A nanobody against the cellulose biosynthesis protein BcsD

The target is BcsD, a cellulose biosynthesis protein from Asaia, and the sequence used may represent one domain. Its binding site spans helices, strands and loops, mixing hydrophobic side chains with polar and charged ones.

Target sequence: MISPDFSLFIHSLATELELQAGAEESDALLFSIGKRVAARLPLPHCHTTASFELECNAILALIGWGRIALEYDPQKNILHLYINDHPQVGALGKPVGTWFASFYAGALTAWFAQTGETVTLRHVTAASGNGLAFAVDARD

Starting binder, a 116-residue nanobody (VHH): QVQLQESGGGLVQPGGSLRLSCAASGDISKFWTTGWYRQSPGKQRELVATIIGKRLAYHVYSVKGRFTISRENAKNAWYLQMNSLKPEDTGVYYCHAMDYYGRESWGQGTQVTVSS

Modelled complex:
């Protein structure tokens, strides 16, 4: 069985979303798509940061969408979330790199909510510039 | 200002268990983290475990699988169940909370001693 190559379609879709809706509305759409995916692929019950990471990574592995790492900095009391091996559209031009950031923010926000945690994922720049990184902020 | 009070410390043999309780004088829903630190003799105070948000637990590697932190929002309290205690767990245990603005609250500390 031969799988379709979606690369050109995905690149073209991303380009049209940015051209027609602009970056803000494209990000909102991707966030909503992420929430919908998380609803279709719910987490089992998670009690710890380690089990959350493990279970999210089990789901992400099933769909081939990279992996996350949670890192708690006790000195600064900050929970960081990193995403590695996320999908990329090759060297076809814009959009490239981290255009899936809002999708991941949506999915992870919804997965956190399934554990009872209402959070905001604040996109931060990764040190290398190639990965996706978030600070996990609590909503008041 | 919310005040924190620990209880449940004591003397226990290696392999034993203790349950620490932290009671807060007010609503703990304003805290981003609620946790436990310990200070061993001659060492700096170090994190043991914390609840991030309402219920998501983080445990440092040295206590993983042996200690379990929990939080009861309705009772304005959080707990540390300590199992399989070792002499290196000896120290003063402090409950700690930090709000969304980075303001910290500390308890007075409770002594935990693990010895033969």
């Amino acid at each position: 069985m031969i799988s379709p190559d979606f690369s050109l379609f995905i690149h073209s879709l991303a380009t049209e979303l940015e051209l027609q809706a602009g970056a803000e509305e494209s990000d909102a759409l991707l966030f909503s798509i992420g929430k919908r995916v998380a609803a279709r692929l719910p987490l089992p019950h998670c009690h710890t940061t380690a089990s959350f990471e493990l279970e999210c990574n089990a789901i992400l592995a099933l769909i081939g969408w990279g992996r996350i790492a949670l890192e708690y900095d006790p000195q600064k009391n900050i929970l960081h979330l990193y995403i590695n091996d996320h999908p990329q559209v090759g060297a076809l031009g814009k959009p490239v790199g981290t255009w899936f950031a809002s999708f991941y923010a949506g999915a992870l926000t919804a997965w956190f909510a399934q554990t009872g945690e209402t959070v905001t994922l604040r996109h931060v720049t990764a040190a290398s510039g190639n990965g996706l990184a978030f600070a996990v902020d609590a909503r008041d | 200002q919310v005040q924190l009070q620990e209880s449940g410390g004591g003397l226990v043999q290696p392999g034993g268990s203790l349950r620490l309780s932290c009671a807060a004088s007010g609503d703990i829903s304003k805290f981003w983290t609620t946790g436990w630190y310990r200070q061993s003799p001659g060492k700096q105070r170090e994190l043991v475990a914390t609840i991030i948000g309402k219920r998501l637990a983080y445990h440092v590697y040295s206590v993983k699988g042996r200690f379990t932190i929990s939080r009861e929002n309705a009772k304005n309290a959080w707990y540390l169940q300590m199992n399989s205690l070792k002499p290196e767990d000896t120290g003063v245990y402090y409950c700690h909370a930090m709000d969304y603005y980075g303001r910290e609250s500390w308890g007075q500390g409770t002594q935990v001693t693990v010895s033969s």

All structures, and all effects of substitutions on binding, are computed rather than measured. Numbering is sequential along each chain and follows no antibody scheme. Each variant is made from, and compared with, the working design, meaning the best so far.

1. In p.Tyr58Pro/p.Met98Ile, the binder gives up a CDR2 tyrosine resting on target Thr49 and Tyr72, and a CDR3 methionine against target Asn77. This variant is predicted to engage BcsD far less tightly than the starting design. No reliable pose emerges, possibly because proline removes the aromatic ring and constrains the backbone.

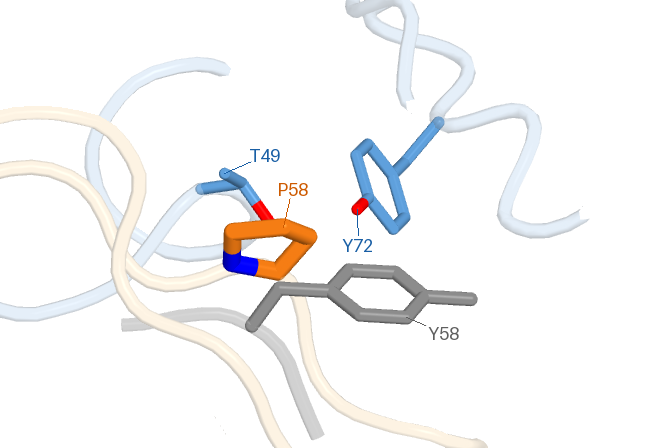
Binder p.Tyr58Pro is overlaid on the earlier pose, with the old side chain gray, the new one orange, and target Thr49 and Tyr72 blue. Throughout, dashed lines are the polar contacts of just the one model drawn; the text goes by what most predictions agree on, which may be fewer bonds.

2. Variant p.Ile52Lys/p.Arg55Gly replaces an isoleucine touching target Tyr72 and Leu79, and an arginine whose backbone hydrogen-bonds to target Glu117. Predicted affinity is much lower. The complex cannot be modelled confidently, but lysine may put charge into a hydrophobic contact, and glycine may loosen CDR2.

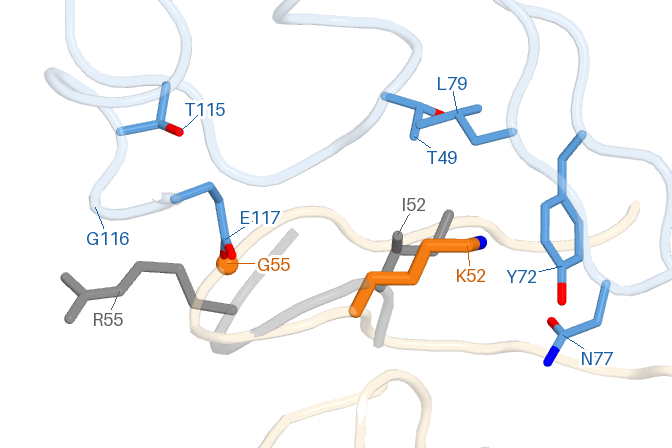
Binder p.Ile52Lys/p.Arg55Gly is overlaid on the earlier pose near target Tyr72, Leu79 and Glu117.

3. Before p.Thr50Glu/p.Arg55Val/p.Leu56Asp/p.Met98Trp, binder Thr50 touches target Tyr72, Arg55 bonds to target Glu117, and Met98 meets target Asn77. Binder Leu56 nestles among target Thr48, Thr49, Phe112 and Glu117. The computed classification is strongly affinity-reducing. Placement is uncertain, and burying an aspartate where leucine sat is one plausible cost.

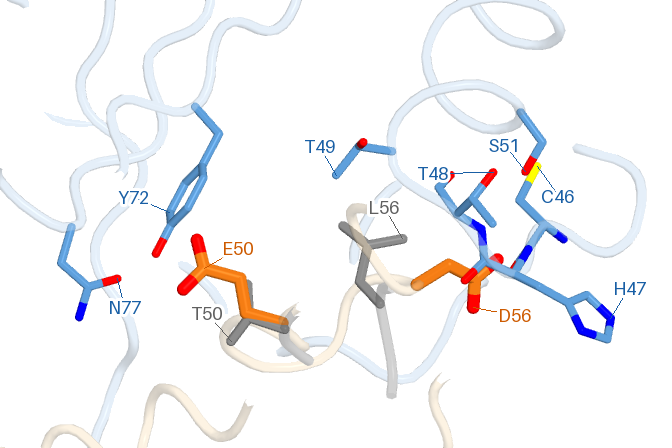
Binder p.Thr50Glu/p.Leu56Asp is overlaid on the earlier pose near target Thr48, Thr49 and Tyr72.

4. Variant p.Thr33Ile/p.Thr50Gln/p.Arg55Pro/p.Tyr100Phe alters residues that contact, respectively, target Asn77, Tyr72, Glu117, and Ala138 with Asp140. It is expected to bind far less tightly than the working design. There is no dependable pose to inspect, though proline, lacking an amide hydrogen, could disrupt backbone bonding to target Glu117.

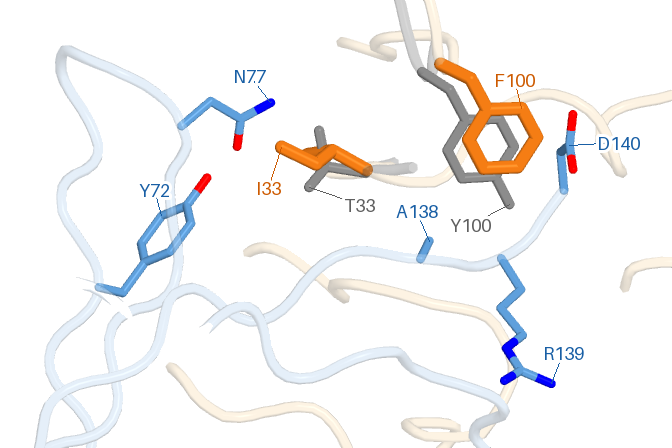
Binder p.Thr33Ile/p.Tyr100Phe is overlaid on the earlier pose near target Asn77, Ala138 and Asp140.

5. Variant p.Ile52Val/p.Ala57Val/p.Tyr58Arg replaces two residues lying against target Tyr72, along with binder Ala57, which touches target Thr48 and pairs with the backbone of target His47 and Thr49. Modelled affinity falls sharply. The new contacts are unresolved, but poorer packing around target Tyr72 may contribute.

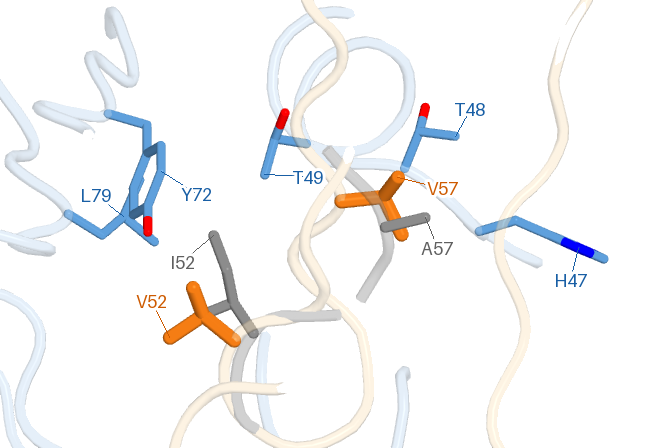
Binder p.Ile52Val/p.Ala57Val is overlaid on the earlier pose near target Thr48, Tyr72 and Leu79.

6. In p.Trp32Leu/p.Lys54His, the original CDR1 tryptophan leans on target Ala138, and the lysine's backbone bonds to target Glu117. The pair is predicted to be strongly affinity-reducing. Binder His54 keeps that bond, but Leu32 only grazes target Asp137 and Arg139. Binder Thr33 loses its hydrogen bond to target Asn77, and binder Ala57 its packing against target Thr48, suggesting a wider shift in fit.

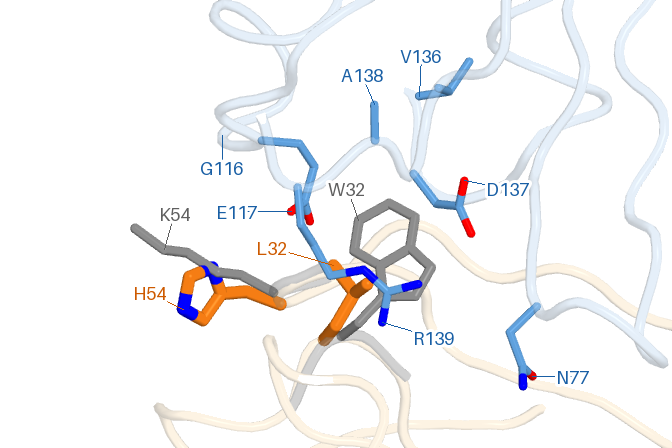
Binder p.Trp32Leu/p.Lys54His is shown with target Glu117, Asp137, Ala138 and Arg139.

7. Variant p.Lys54Arg/p.Ala57Pro/p.Tyr100Arg/p.Glu104Ser changes two residues whose backbones bond to target Glu117, His47 and Thr49, the tyrosine against target Ala138 and Asp140, and a glutamate without lasting contacts. It is modelled to engage far less tightly. Binder Pro57 loses the bond to target His47, and binder Arg100 merely brushes target Arg139. These losses probably outweigh new packing between binder Trp32 and target Asp137.

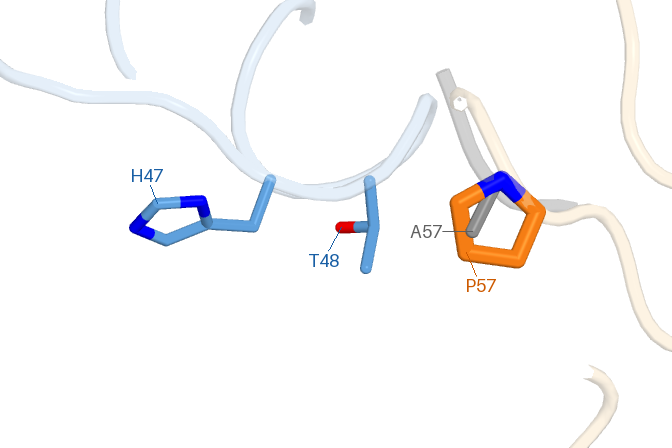
Binder p.Ala57Pro is shown with target His47 and Thr48.

8. Before p.Trp32Arg/p.Arg55Tyr/p.Gly102Arg, the tryptophan touches target Ala138, the arginine's backbone bonds to target Glu117, and the CDR3 glycine has no stable partner. Predicted affinity is higher, and this becomes the working design. Binder Arg32 forms a salt bridge with target Asp137, Tyr55 adds packing against target Gly116 and Glu117, and Arg102 bonds to the backbone of target Lys76. Binder Tyr37 gains hydrogen bonds to target Pro74 and Asn77, while binder Thr33, Ile52 and Ala57 shed contacts. The new polar links plausibly explain the gain, though no substitution is isolated.

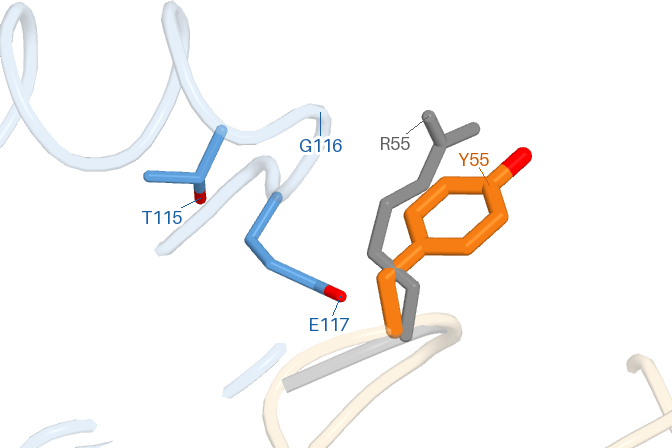
Binder p.Arg55Tyr is shown with target Thr115, Gly116 and Glu117.

9. Variant p.Thr50Glu/p.Met98Tyr/p.Tyr100Phe replaces side chains resting, respectively, on target Tyr72, Asn77 and the stretch from Ala138 to Asp140. It is computed to be strongly affinity-reducing. No trustworthy pose results. Charge at binder position 50 or bulk at 98 may be responsible, echoing variant 3.

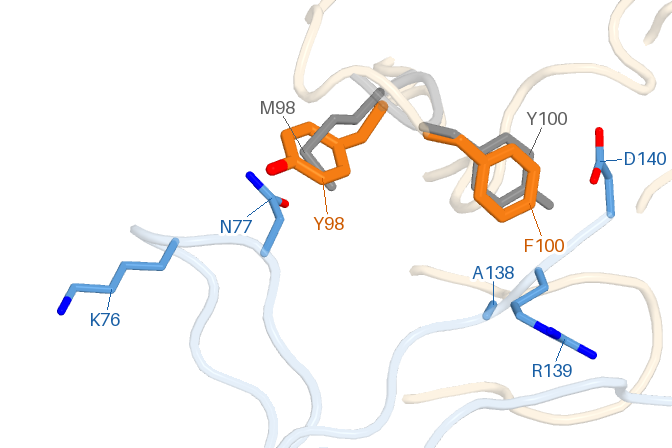
Binder p.Met98Tyr/p.Tyr100Phe is overlaid on the earlier pose near target Asn77, Arg139 and Asp140.

10. In p.Tyr58His/p.Tyr100Phe, the first tyrosine contacts target Thr49 and Tyr72, and the second target Ala138 through Asp140. The variant is predicted to bind more tightly, and both substitutions are kept. Binder His58 preserves the packing and adds a hydrogen bond to target Thr49, while Phe100 still rests on target Arg139 and Asp140. Binder Tyr37 and Ile52 gain packing against target Pro74 and Leu79, respectively. Histidine may suit this spot by offering both a flat ring and a polar nitrogen.

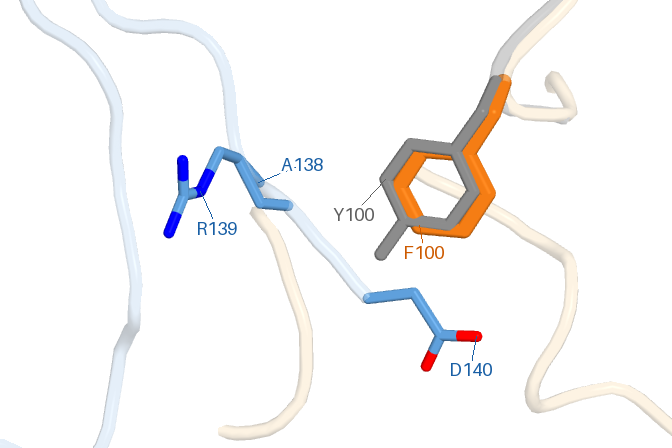
Binder p.Tyr100Phe is shown with target Ala138, Arg139 and Asp140.

11. Variant p.Ile52Val/p.His58Arg shortens the side chain touching target Tyr72 and Leu79, and replaces the histidine contacting target Thr49 and Tyr72. Computed affinity is much lower. The binder cannot be placed reliably. Variant 5 shares both substitutions, suggesting that at least one fits poorly beside target Tyr72.

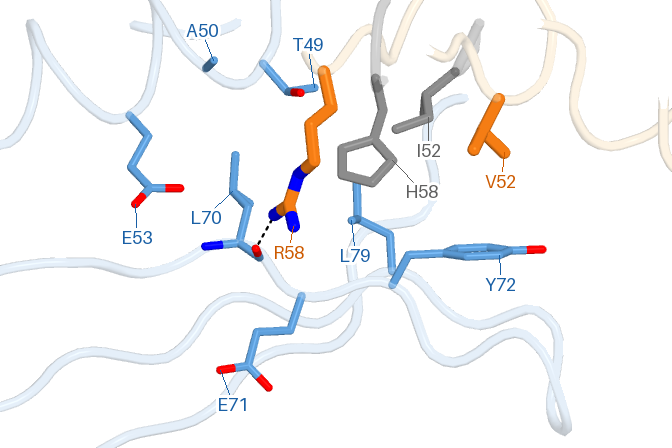
Binder p.Ile52Val/p.His58Arg is shown with target Thr49, Tyr72 and Leu79.

12. Variant p.Tyr55Ser/p.His58Tyr/p.Phe100Tyr removes the ring against target Gly116 and Glu117, and reverses variant 10 at residues touching target Thr49, Tyr72, Arg139 and Asp140. The predicted classification is affinity-reducing. Binder Ser55 adds a hydrogen bond to target Glu117, which apparently cannot offset the lost packing there and the lost bond to target Thr49.

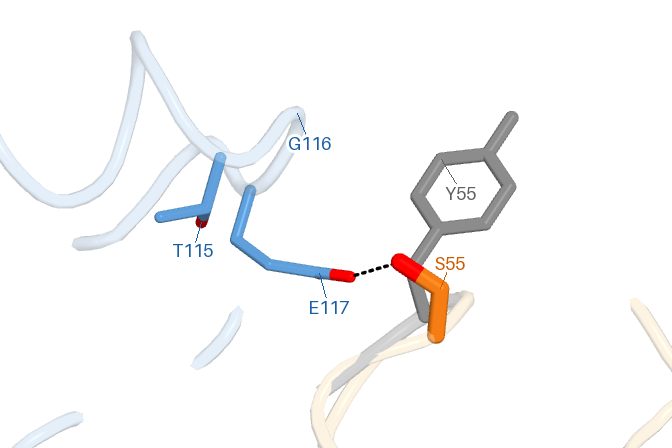
Binder p.Tyr55Ser is shown with target Gly116 and Glu117.

13. Before p.Phe31Leu/p.Tyr55Arg/p.Met98Asn/p.Glu104Asp, binder Phe31 has no consistent contact and Tyr55 lies against target Gly116 and Glu117. Binder Met98 touches target Asn77, which binder Glu104 only skims. The variant is expected to engage more tightly and becomes the working design. Binder Asp104 now hydrogen-bonds to target Asn77, while binder Asn98 retains the packing, Arg55 keeps only the backbone bond, and Leu31 remains uninvolved. Binder Arg32 gains a bond to the backbone of target Asn77, although binder Tyr37 loses its bond to that residue. Binder Arg102 also forms a salt bridge with target Asp137, so a better polar network is the likely explanation.

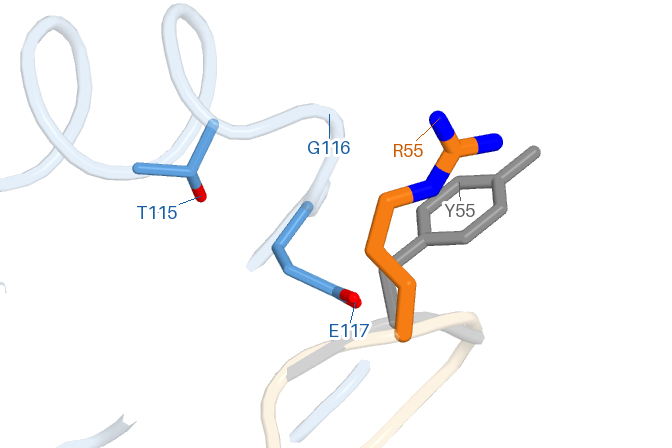
Binder p.Tyr55Arg is shown with target Gly116 and Glu117.

14. Variant p.Gly53Ala/p.Leu56Ser/p.Phe100Arg changes a glycine grazing target Glu117 and Ala138, the leucine reaching target Phe112, and the ring on target Arg139 and Asp140. Predicted affinity drops steeply. The pose is uncertain, but losing two hydrophobic side chains is a plausible cause.

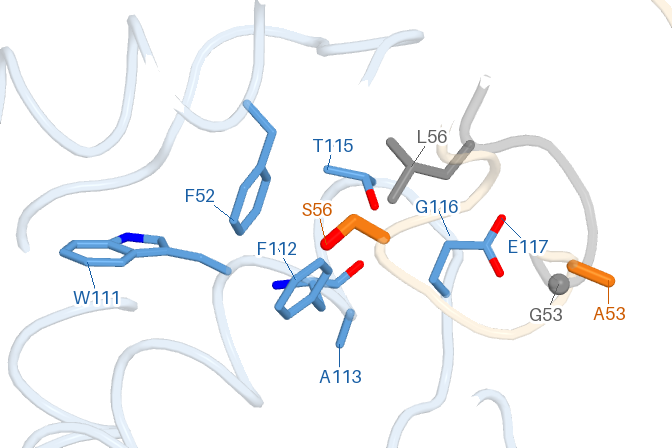
Binder p.Gly53Ala/p.Leu56Ser is overlaid on the earlier pose near target Phe112 and Glu117.

15. Before p.Thr33Asn/p.Thr50Gln/p.Leu56Met/p.Phe100Arg, binder Thr33 lightly touches target Tyr72 and Asn77. The other three residues rest, respectively, on target Tyr72, the patch around target Phe112, and target Arg139 and Asp140. The set is modelled as strongly affinity-reducing. Binder Asn33 and Gln50 add hydrogen bonds to target Asn77 and Tyr72, and binder Met56 also reaches target Phe52 and Thr115. However, binder Arg100 finds no lasting partner, and Arg32 shifts its bond from the backbone of target Asn77 to that of target Ala138. Losing the ring may matter, but the contacts do not explain so large a drop.

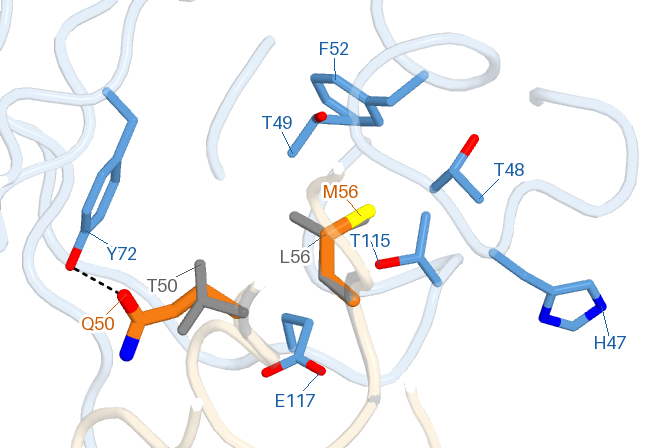
Binder p.Thr50Gln/p.Leu56Met is shown with target Phe52, Tyr72 and Thr115.

16. Variant p.Arg32Lys/p.Gly53Ala/p.Phe100Met replaces the arginine linking target Asn77 and Asp137, the glycine near target Glu117 and Ala138, and the ring on target Arg139 and Asp140. It is predicted to bind less tightly. Binder Lys32 lacks the salt bridge, Met100 has no stable contact, and Ala53 remains marginal. Binder Leu56, Arg102 and Asp104 lose their links to target Phe112, Asp137 and Asn77, respectively. Lysine probably cannot reproduce the reach and branched hydrogen bonding of arginine.

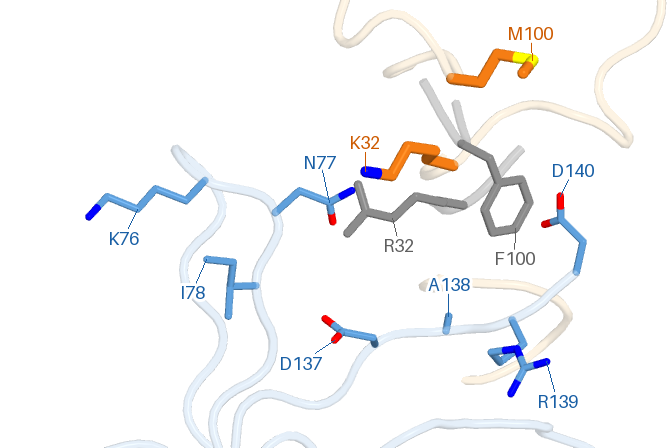
Binder p.Arg32Lys/p.Phe100Met is shown with target Asn77, Asp137, Arg139 and Asp140.

The best design is variant 13, which is predicted to bind far more tightly than the starting nanobody. It carries p.Phe31Leu/p.Trp32Arg/p.Tyr58His/p.Met98Asn/p.Tyr100Phe/p.Gly102Arg/p.Glu104Asp, with position 55 back at arginine.

Final sequence: QVQLQESGGGLVQPGGSLRLSCAASGDISKLRTTGWYRQSPGKQRELVATIIGKRLAHHVYSVKGRFTISRENAKNAWYLQMNSLKPEDTGVYYCHANDFYRRDSWGQGTQVTVSS

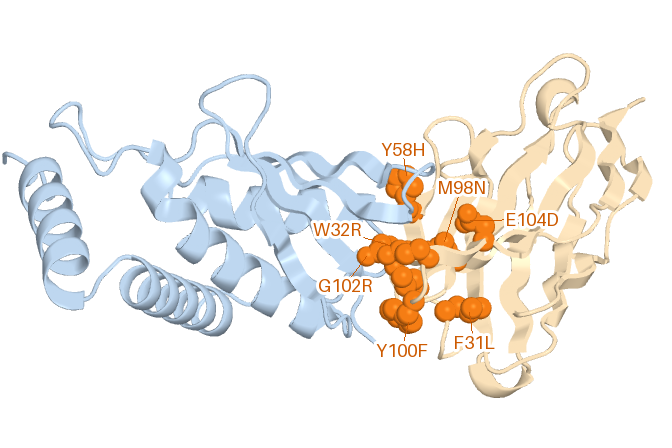
The final complex shows the target in pale blue and the binder in pale orange, with side chains that differ from the start as orange spheres.

Against BcsD, the predictions favor a CDR2 whose backbone at positions 54 to 57 can hydrogen-bond to target Glu117, His47 and Thr49, with either arginine or tyrosine at 55. They favor hydrophobic binder Leu56 against target Phe112, and small Thr50, hydrophobic Ile52 and the polar ring of His58 around target Tyr72. In the binder's other loops, they favor arginines at 32 and 102 facing target Asp137, short polar residues at 98 and 104 beside target Asn77, and an aromatic ring at 100 against target Arg139 and Asp140.

They disfavor proline in CDR2, charged or small polar residues at binder positions 52 and 56, longer polar side chains at 50, bulky rings at 98, and arginine at 58 or 100. Because every variant combines substitutions, each of these preferences remains an inference.